Researcher: The target is a Burkholderiales prolyl 4-hydroxylase alpha subunit-like protein of the 2OG-Fe(II) oxygenase family.

Target sequence: MASTDHLIDTLADQGWVVCDNTIDATLRRHLYTQSTEAWATGAFQQAGIGRGATHILNTTIRGDTIFWIEPAQAFGASSDFLLWASGLRHELNRLLYTGLNSTEFHFARYPAGQGYKKHLDQHKDQRHRQISLVLYLNSDWIEADGGELCLYAAQDESQEIQRILPQPGRLVLFRSDLFPHEVLPCAQTRWSLTGWFRTDMAG

Starting nanobody, numbered sequentially: QVQLVESGGGLVQPRGSLRLSCAASGFTISKMMMSWYRQAPGKEREMVSTISGSGSNTNYSDSVKGRFTISRDNAKNTVYLHMNSLKPEDTAVYYCNALLAANQPWGQGTQVTVSS

Predicted starting complex, target first:
């Protein structure tokens, strides 16, 4: 409860937050295992950019593979994570009047040498994504491994405001429409759980 | 109920000045990042400026840097946009917003018209 209060307060203040003590090590470890097992069965797919007719695969821009966590099929650690995320969504709505009504999450894997070029998570035709979430799953990570998430200032993407190393169990939230960001190349395989809190518009 | 009410717009000569106000009711803005947007006729709404909840960090679009200043007065639950050296290109309806979700209520906006 107290760590969620700080997370929400910081997110409200500046539009992004980094927390190291929100997801316990047991849940992180079980999510990591679920992710690696899904990879081993070939369930991951190459992640694309764009939507609909503009959807393309381009590994020079985006180098991860992903596996969507479908709520109806979720079990074990992914189900536990979705329950926690639902609780966070309700607290965000209660305290900040966010109007969030759904979520979408996937596992993501970047092989060594891969990253994701600077982008925004929300497109002008796609305003449903409101808050981006990343949970880092690796059991170890050192500065030399790279793979940082770099956040850039709203309305000035030349100004780097944060460089975030994907430390085990680290949780990052940021406004999907405001902060351009990129993933720098990593020196080892980088595993994460990534997704969005959303508003689904009726019209 | 959550409301944002913009005011202070009007007709102004080029190189003139205006101060816009955004008063919030139904919630406290003192810890929230706030922003100003504008929408010119036939164009999409664009972000003009942001201010952190603490007030220590501000950002401006390139088109307004050096001319506009965002500020906040938490005791009045209000955010301001001081606009100087106004140009005809600044003509638009100006809106404030809290930056946490697209579903946050938009106010009616306040019209700024810079005559040529």
């Amino acid at each position: 409860m107290a760590s969620t209060d700080h997370l929400i307060d910081t997110l409200a203040d500046q539009g992004w937050v980094v927390c190291d003590n929100t997801i316990d090590a047991t849940l992180r470890r079980h999510l990591y295992t679920q992710s690696t097992e899904a990879w081993a069965t070939g369930a991951f797919q190459q992640a694309g950019i764009g939507r609909g007719a503009t959807h393309i695969l381009n590994t020079t821009i985006r180098g991860d593979t992903i596996f969507w966590i479908e709520p109806a099929q979720a079990f074990g650690a992914s189900s536990d994570f979705l329950l926690w995320a639902s609780g966070l969504r309700h607290e965000l709505n209660r305290l900040l009047y966010t109007g969030l009504n759904s979520t979408e999450f996937h596992f993501a894997r970047y092989p060594a040498g891969q990253g994701y070029k600077k982008h925004l998570d929300q497109h002008k035709d796609q305003r449903h994504r409101q808050i981006s979430l990343v949970l880092y799953l690796n059991s170890d990570w050192i500065e030399a491994d790279g793979g940082e998430l770099c956040l850039y200032a709203a309305q000035d993407e030349s100004q780097e405001i944060q460089r975030i190393l994907p430390q085990p169990g680290r949780l990052v939230l940021f406004r999907s429409d405001l902060f351009p960001h990129e993933v720098l190349p990593c020196a080892q395989t980088r595993w994460s759980l990534t997704g969005w809190f959303r508003t689904d518009m009726a019209g | 109920q959550v409301q944002l009410v913009e005011s202070g717009g009007g007709l102004v000569q080029p190189r003139g000045s205006l101060r816009l106000s955004c008063a919030a009711s139904g919630f406290t803005i003192s810890k929230m990042m706030m922003s100003w947007y504008r929408q010119a006729p036939g164009k999409e709404r664009e972000m003009v400026s942001t201010i952190s909840g603490s007030g220590s960090n501000t950002n401006y679009s390139d088109s307004v840097k050096g001319r506009f200043t965002i500020s906040r007065d938490n005791a009045k639950n209000t955010v301001y946009l001081h606009m100087n050296s106004l140009k005809p290109e600044d003509t638009a309806v100006y809106y404030c917003n809290a930056l946490l979700a697209a579903n946050q209520p938009w106010g009616q906006g306040t019209q700024v018209t810079v005559s040529s």

Modeller: All structures and binding changes here are computed predictions, not measurements.

Researcher: The first round is Met33Arg in the binder's CDR1. Met33 packs against the target's Gln14 and makes a backbone hydrogen bond with Ala12. What happens?

Modeller: The variant is predicted to bind more weakly, with no reliable pose. A long, charged side chain may fit poorly beside that backbone pairing.

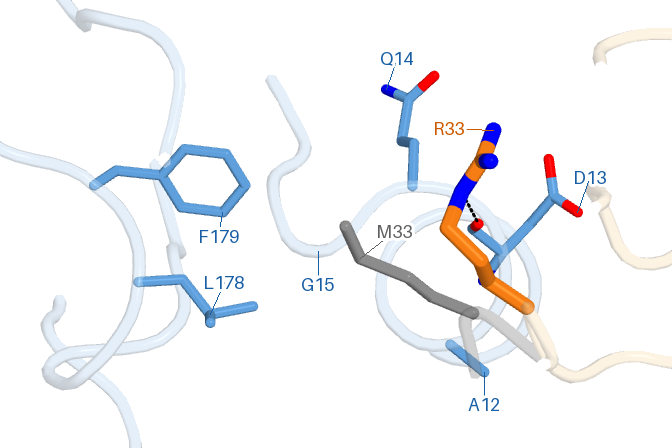
Met33Arg near target Ala12, Gln14 and Leu178, with the old side chain gray, the new one orange and target residues blue. Each close-up shows one of several predicted models, with close polar atoms joined by dashes; the description keeps to bonds found in a majority of the models.

Researcher: What about Gly53Ala in CDR2, where the glycine's backbone hydrogen-bonds to the target's Asp13?

Modeller: It is a poorer predicted binder, again without a dependable pose. So close an approach may leave no room for a methyl group.

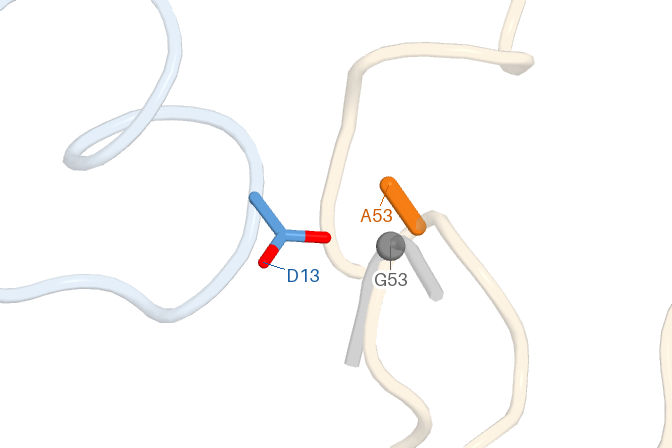
Gly53Ala beside target Asp13.

Researcher: Next is Ser54Asn/Gln104Ile. Ser54's backbone bonds to the target's Asp13, and Gln104 in CDR3 bonds to the backbone of its Tyr97.

Modeller: The pair is predicted to bind more weakly. The pose is uncertain, and neither mutation can be singled out.

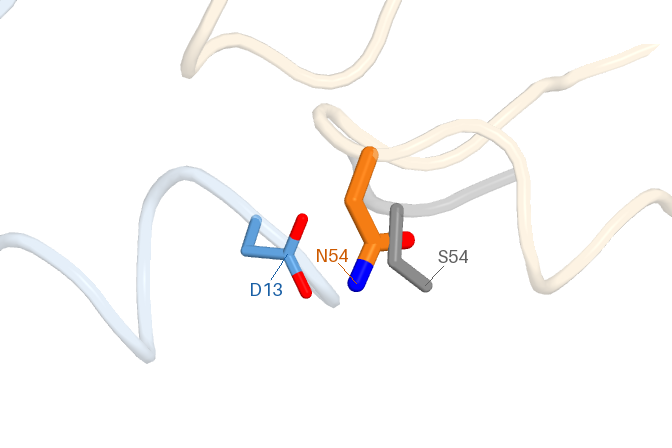
Ser54Asn beside target Asp13.

Researcher: And Asn59Thr/Leu100Asn? Asn59 in CDR2 grazes the target's Gln159, while Leu100 in CDR3 rests on its Leu96.

Modeller: This is a better predicted binder and becomes the parent. Thr59 packs against and hydrogen-bonds to the target's Gln155, and Asn100 lies on Tyr97. CDR3 seems to resettle: Leu99 loses its backbone bond to the target's Arg175, and Ala101 stops packing on Thr98 and Gln130. The Gln155 contact may help, but the credit is shared.

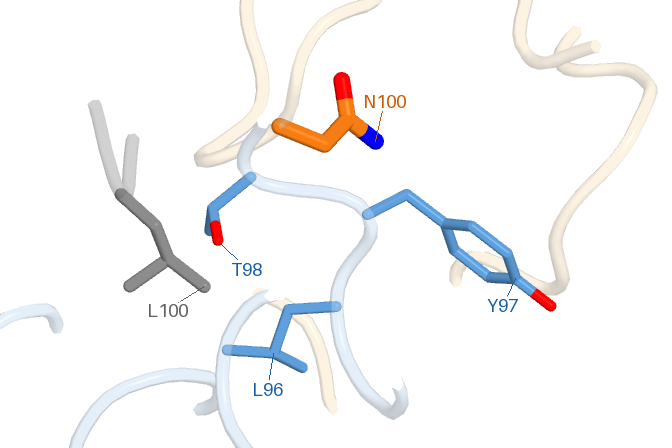
Leu100Asn near target Leu96, Tyr97 and Thr98, with the old binder laid onto the new pose.

Researcher: How does Ser52Asp/Ala101Val fare? Ser52 in CDR2 brushes the target's Asp13, and Ala101 now pairs backbones with its Tyr97.

Modeller: It is predicted to bind more weakly than the parent. Val101 only skims Tyr97, and Thr59 stops packing on the target's Gln155. The lost backbone bond could be responsible, as could placing Asp52 near the like-charged Asp13.

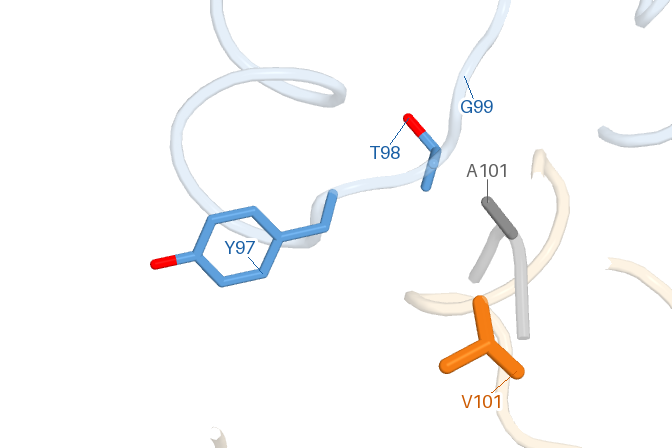
Ala101Val near target Tyr97, Thr98 and Gly99.

Researcher: Then Leu99Trp in CDR3. The leucine sits against the target's Leu11, Thr98, Ile131 and Arg175.

Modeller: This one is predicted to bind more tightly and is the new parent. Trp99 keeps all four contacts and also reaches Leu96. Its broad ring probably fills this largely nonpolar patch better, outweighing the loss of binder Asn97's bond to Arg175 and Thr59's packing on Gln155.

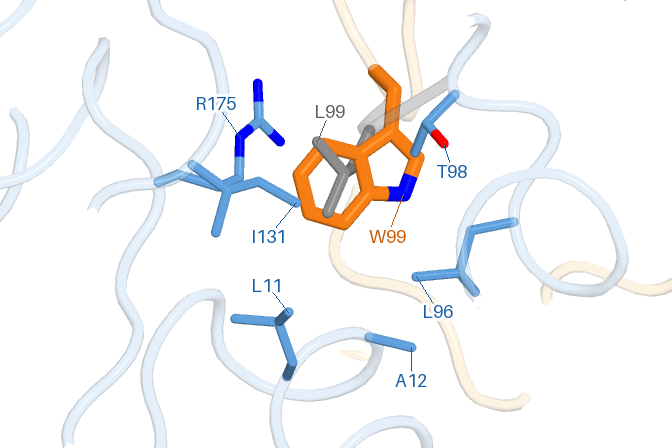
Leu99Trp among target Leu11, Leu96, Thr98, Ile131 and Arg175.

Researcher: What about Gln104Ile alone? In this parent, Gln104 hardly meets the target's Tyr97.

Modeller: It is a much better predicted binder and is carried forward. Ile104 packs against Tyr97, and framework Met47 gains a backbone bond to the target's Gln155, though Val2 leaves Tyr97 and Trp99 leaves Leu96. A nonpolar side chain likely suits the tyrosine ring better than a loosely placed amide. Its earlier poor showing may reflect its companion mutation or the different parent.

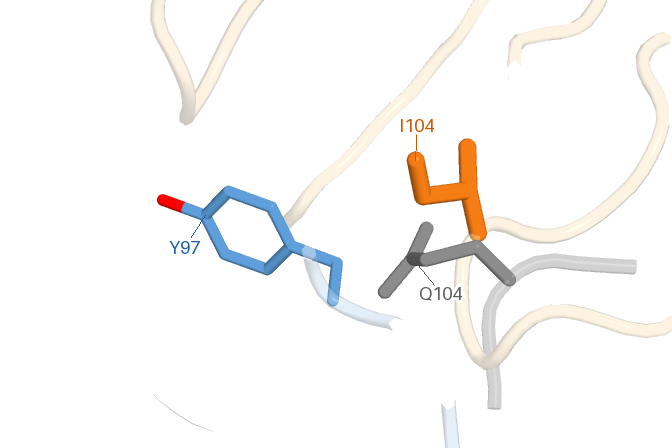
Gln104Ile beside target Tyr97.

Researcher: Now Ser52Pro/Asn100Asp. Ser52 packs on the target's Asp13, and Asn100 no longer has a consistent partner.

Modeller: Predicted binding is essentially unchanged, so the parent stays. Pro52 lightly touches Asp13 and Gln14, Asp100 finds no lasting contact, and Met33 slips off the target's Leu178. Neither mutated side chain seems to carry much of the interface.

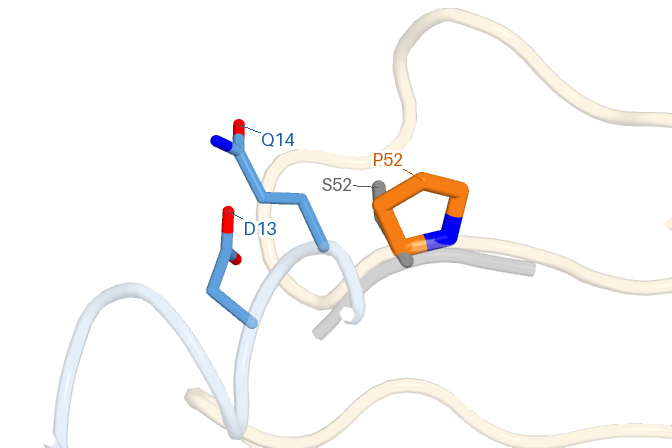
Ser52Pro near target Asp13 and Gln14.

Researcher: And Thr50Glu/Asn103Trp? Thr50 in CDR2 grazes the target's Gln155 and Leu178. Asn103 in CDR3 pairs backbones with its Tyr97 and packs on Gly99.

Modeller: That is a much poorer predicted binder, with no trustworthy pose. A charge beside Leu178 or a bulky ring against Gly99 could each be disruptive.

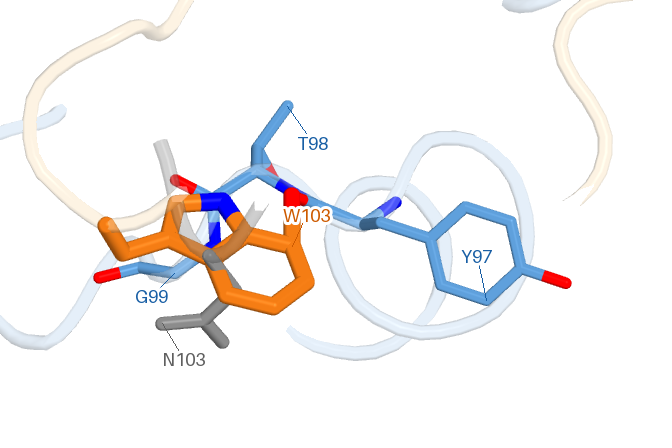
Asn103Trp near target Tyr97, Thr98 and Gly99.

Researcher: Next, Ser54Asn/Trp99Leu. Ser54 still bonds to the target's Asp13 through its backbone, and Trp99 contacts Thr98, Ile131 and Arg175.

Modeller: The variant is predicted to bind far more weakly and has no reliable pose. Giving up the ring is a plausible cause, since tryptophan outdid leucine earlier, but Asn54 may contribute.

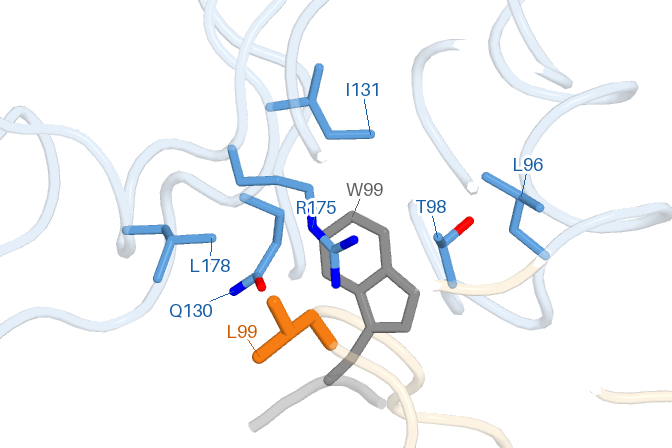
Trp99Leu near target Leu96, Thr98, Ile131 and Arg175.

Researcher: What does Met33Phe do? Met33 pairs backbones with the target's Ala12 and packs on Gln14 and Leu178.

Modeller: It makes a far poorer predicted binder. Phe33 keeps those contacts, so they don't explain the drop. Elsewhere, Met47 and Thr59 both lose hydrogen bonds to the target's Gln155, suggesting that the rigid ring nudges the binder out of position.

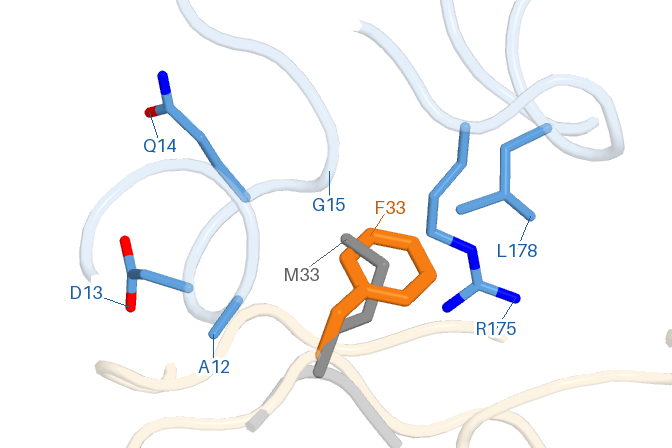
Met33Phe among target Ala12, Gln14 and Leu178.

Researcher: How about Thr59Trp/Asn103Gln? Thr59 packs on the target's Ala154 and bonds to Gln155, while Asn103 holds Tyr97's backbone and touches Gly99.

Modeller: The pair is predicted to bind much more weakly. Trp59 only brushes its two partners, and Met47 loses its Gln155 bond. Gln103 keeps Gly99 but drops the Tyr97 pairing. Met33 picks up the target's Gly15, which apparently cannot offset lost hydrogen bonds at two sites.

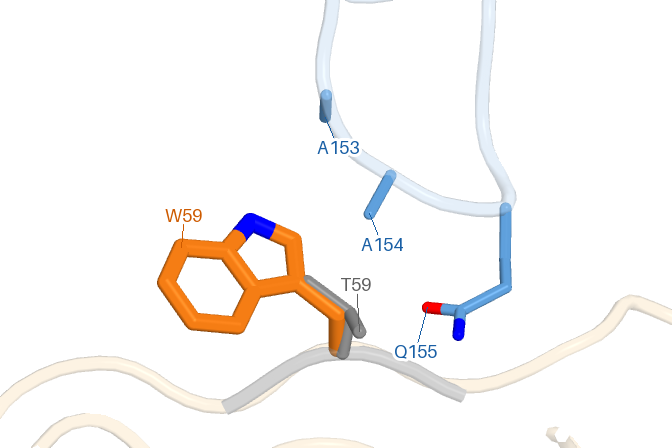
Thr59Trp near target Ala154 and Gln155.

Researcher: Then Met33Ser/Trp99Phe, changing the residue against the target's Ala12, Gln14 and Leu178 and the one against its Thr98, Ile131 and Arg175.

Modeller: This is a much poorer predicted binder, and its pose is unresolved. Both side chains shrink, probably leaving too little nonpolar packing, though their effects can't be separated.

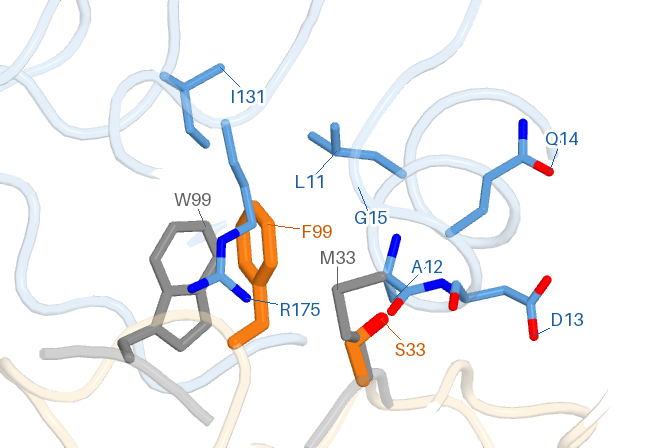
Met33Ser/Trp99Phe near target Ala12, Gln14, Ile131 and Arg175, with the variant laid onto the parent's pose.

Researcher: And Met33Leu/Ser54Asn? Met33 has those same partners, and Ser54 has its backbone bond to the target's Asp13.

Modeller: It is predicted to bind more tightly and becomes the parent. Both positions keep their contacts. Val2 returns to the target's Tyr97 and Trp99 to Leu96, while binder Lys65 loses a salt bridge to Asp156. Leucine may seat the binder more snugly, but neither mutation is isolated. Asn54, present in two poorer variants, is at least tolerated here.

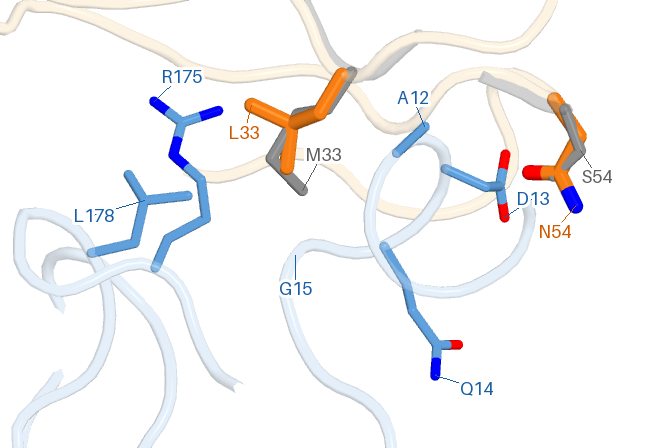
Met33Leu/Ser54Asn near target Ala12, Asp13, Gln14 and Leu178.

Researcher: What about Ala101Phe/Ala102Tyr in CDR3? Ala101 skims the target's Thr98, Gln130 and Thr199, and Ala102 packs on Thr98.

Modeller: That variant is predicted to bind far more weakly. Phe101 finds no stable partner, and Tyr102 just grazes Thr199. The Lys65 salt bridge returns, but Trp99 loses a bond to Leu96's backbone, Asn103 leaves Gly99, and framework Val48 loses its bond to Gln155. Two large rings probably displace the loop.

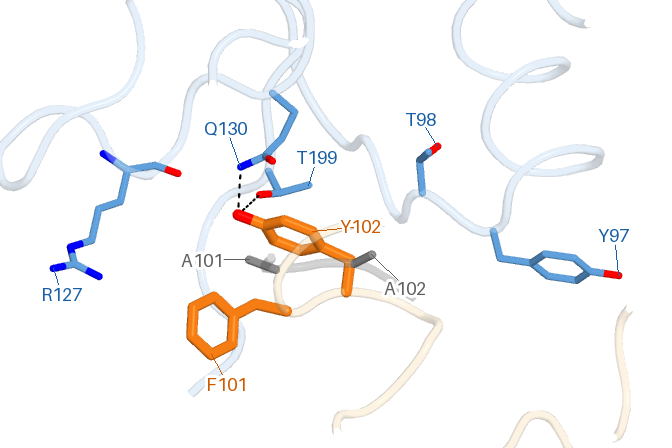
Ala101Phe/Ala102Tyr near target Thr98, Gln130 and Thr199.

Researcher: Which design is best overall?

Modeller: The one carrying Met33Leu/Ser54Asn/Asn59Thr/Leu99Trp/Leu100Asn/Gln104Ile. It is a far better predicted binder than the start, with a confidently modelled interface.

Its sequence: QVQLVESGGGLVQPRGSLRLSCAASGFTISKMLMSWYRQAPGKEREMVSTISGNGSNTTYSDSVKGRFTISRDNAKNTVYLHMNSLKPEDTAVYYCNAWNAANIPWGQGTQVTVSS

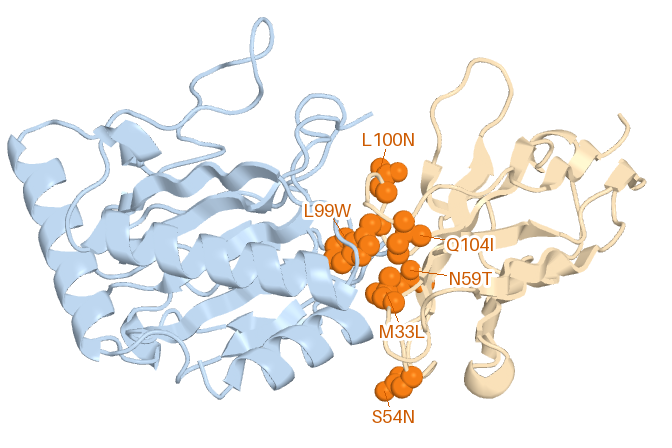
The whole final complex, target pale blue and binder pale orange, with side chains that differ from the start as orange spheres.

Researcher: So what does this target want from a binder?

Modeller: The predictions favor tryptophan at binder position 99, against the target's Leu96, Thr98, Ile131 and Arg175, and nonpolar packing on Tyr97 from Ile104, Val2 and Phe27. They also favor backbone hydrogen bonds: Lys31, Leu33, Gly53 and Asn54 to the target's Ala12 and Asp13, Asn103 to Tyr97, and Met47 and Val48 to Gln155, which a compact, polar Thr59 also holds.

Position 33 does best with a medium-sized aliphatic side chain, and position 53 with glycine, while 52 and 100 allow some variation. The predictions argue against arginine or phenylalanine at 33 and against shrinking 99. Less certainly, because those mutations come in pairs, they disfavor acids at 50 and 52 and bulky rings at 59 and 101 to 103.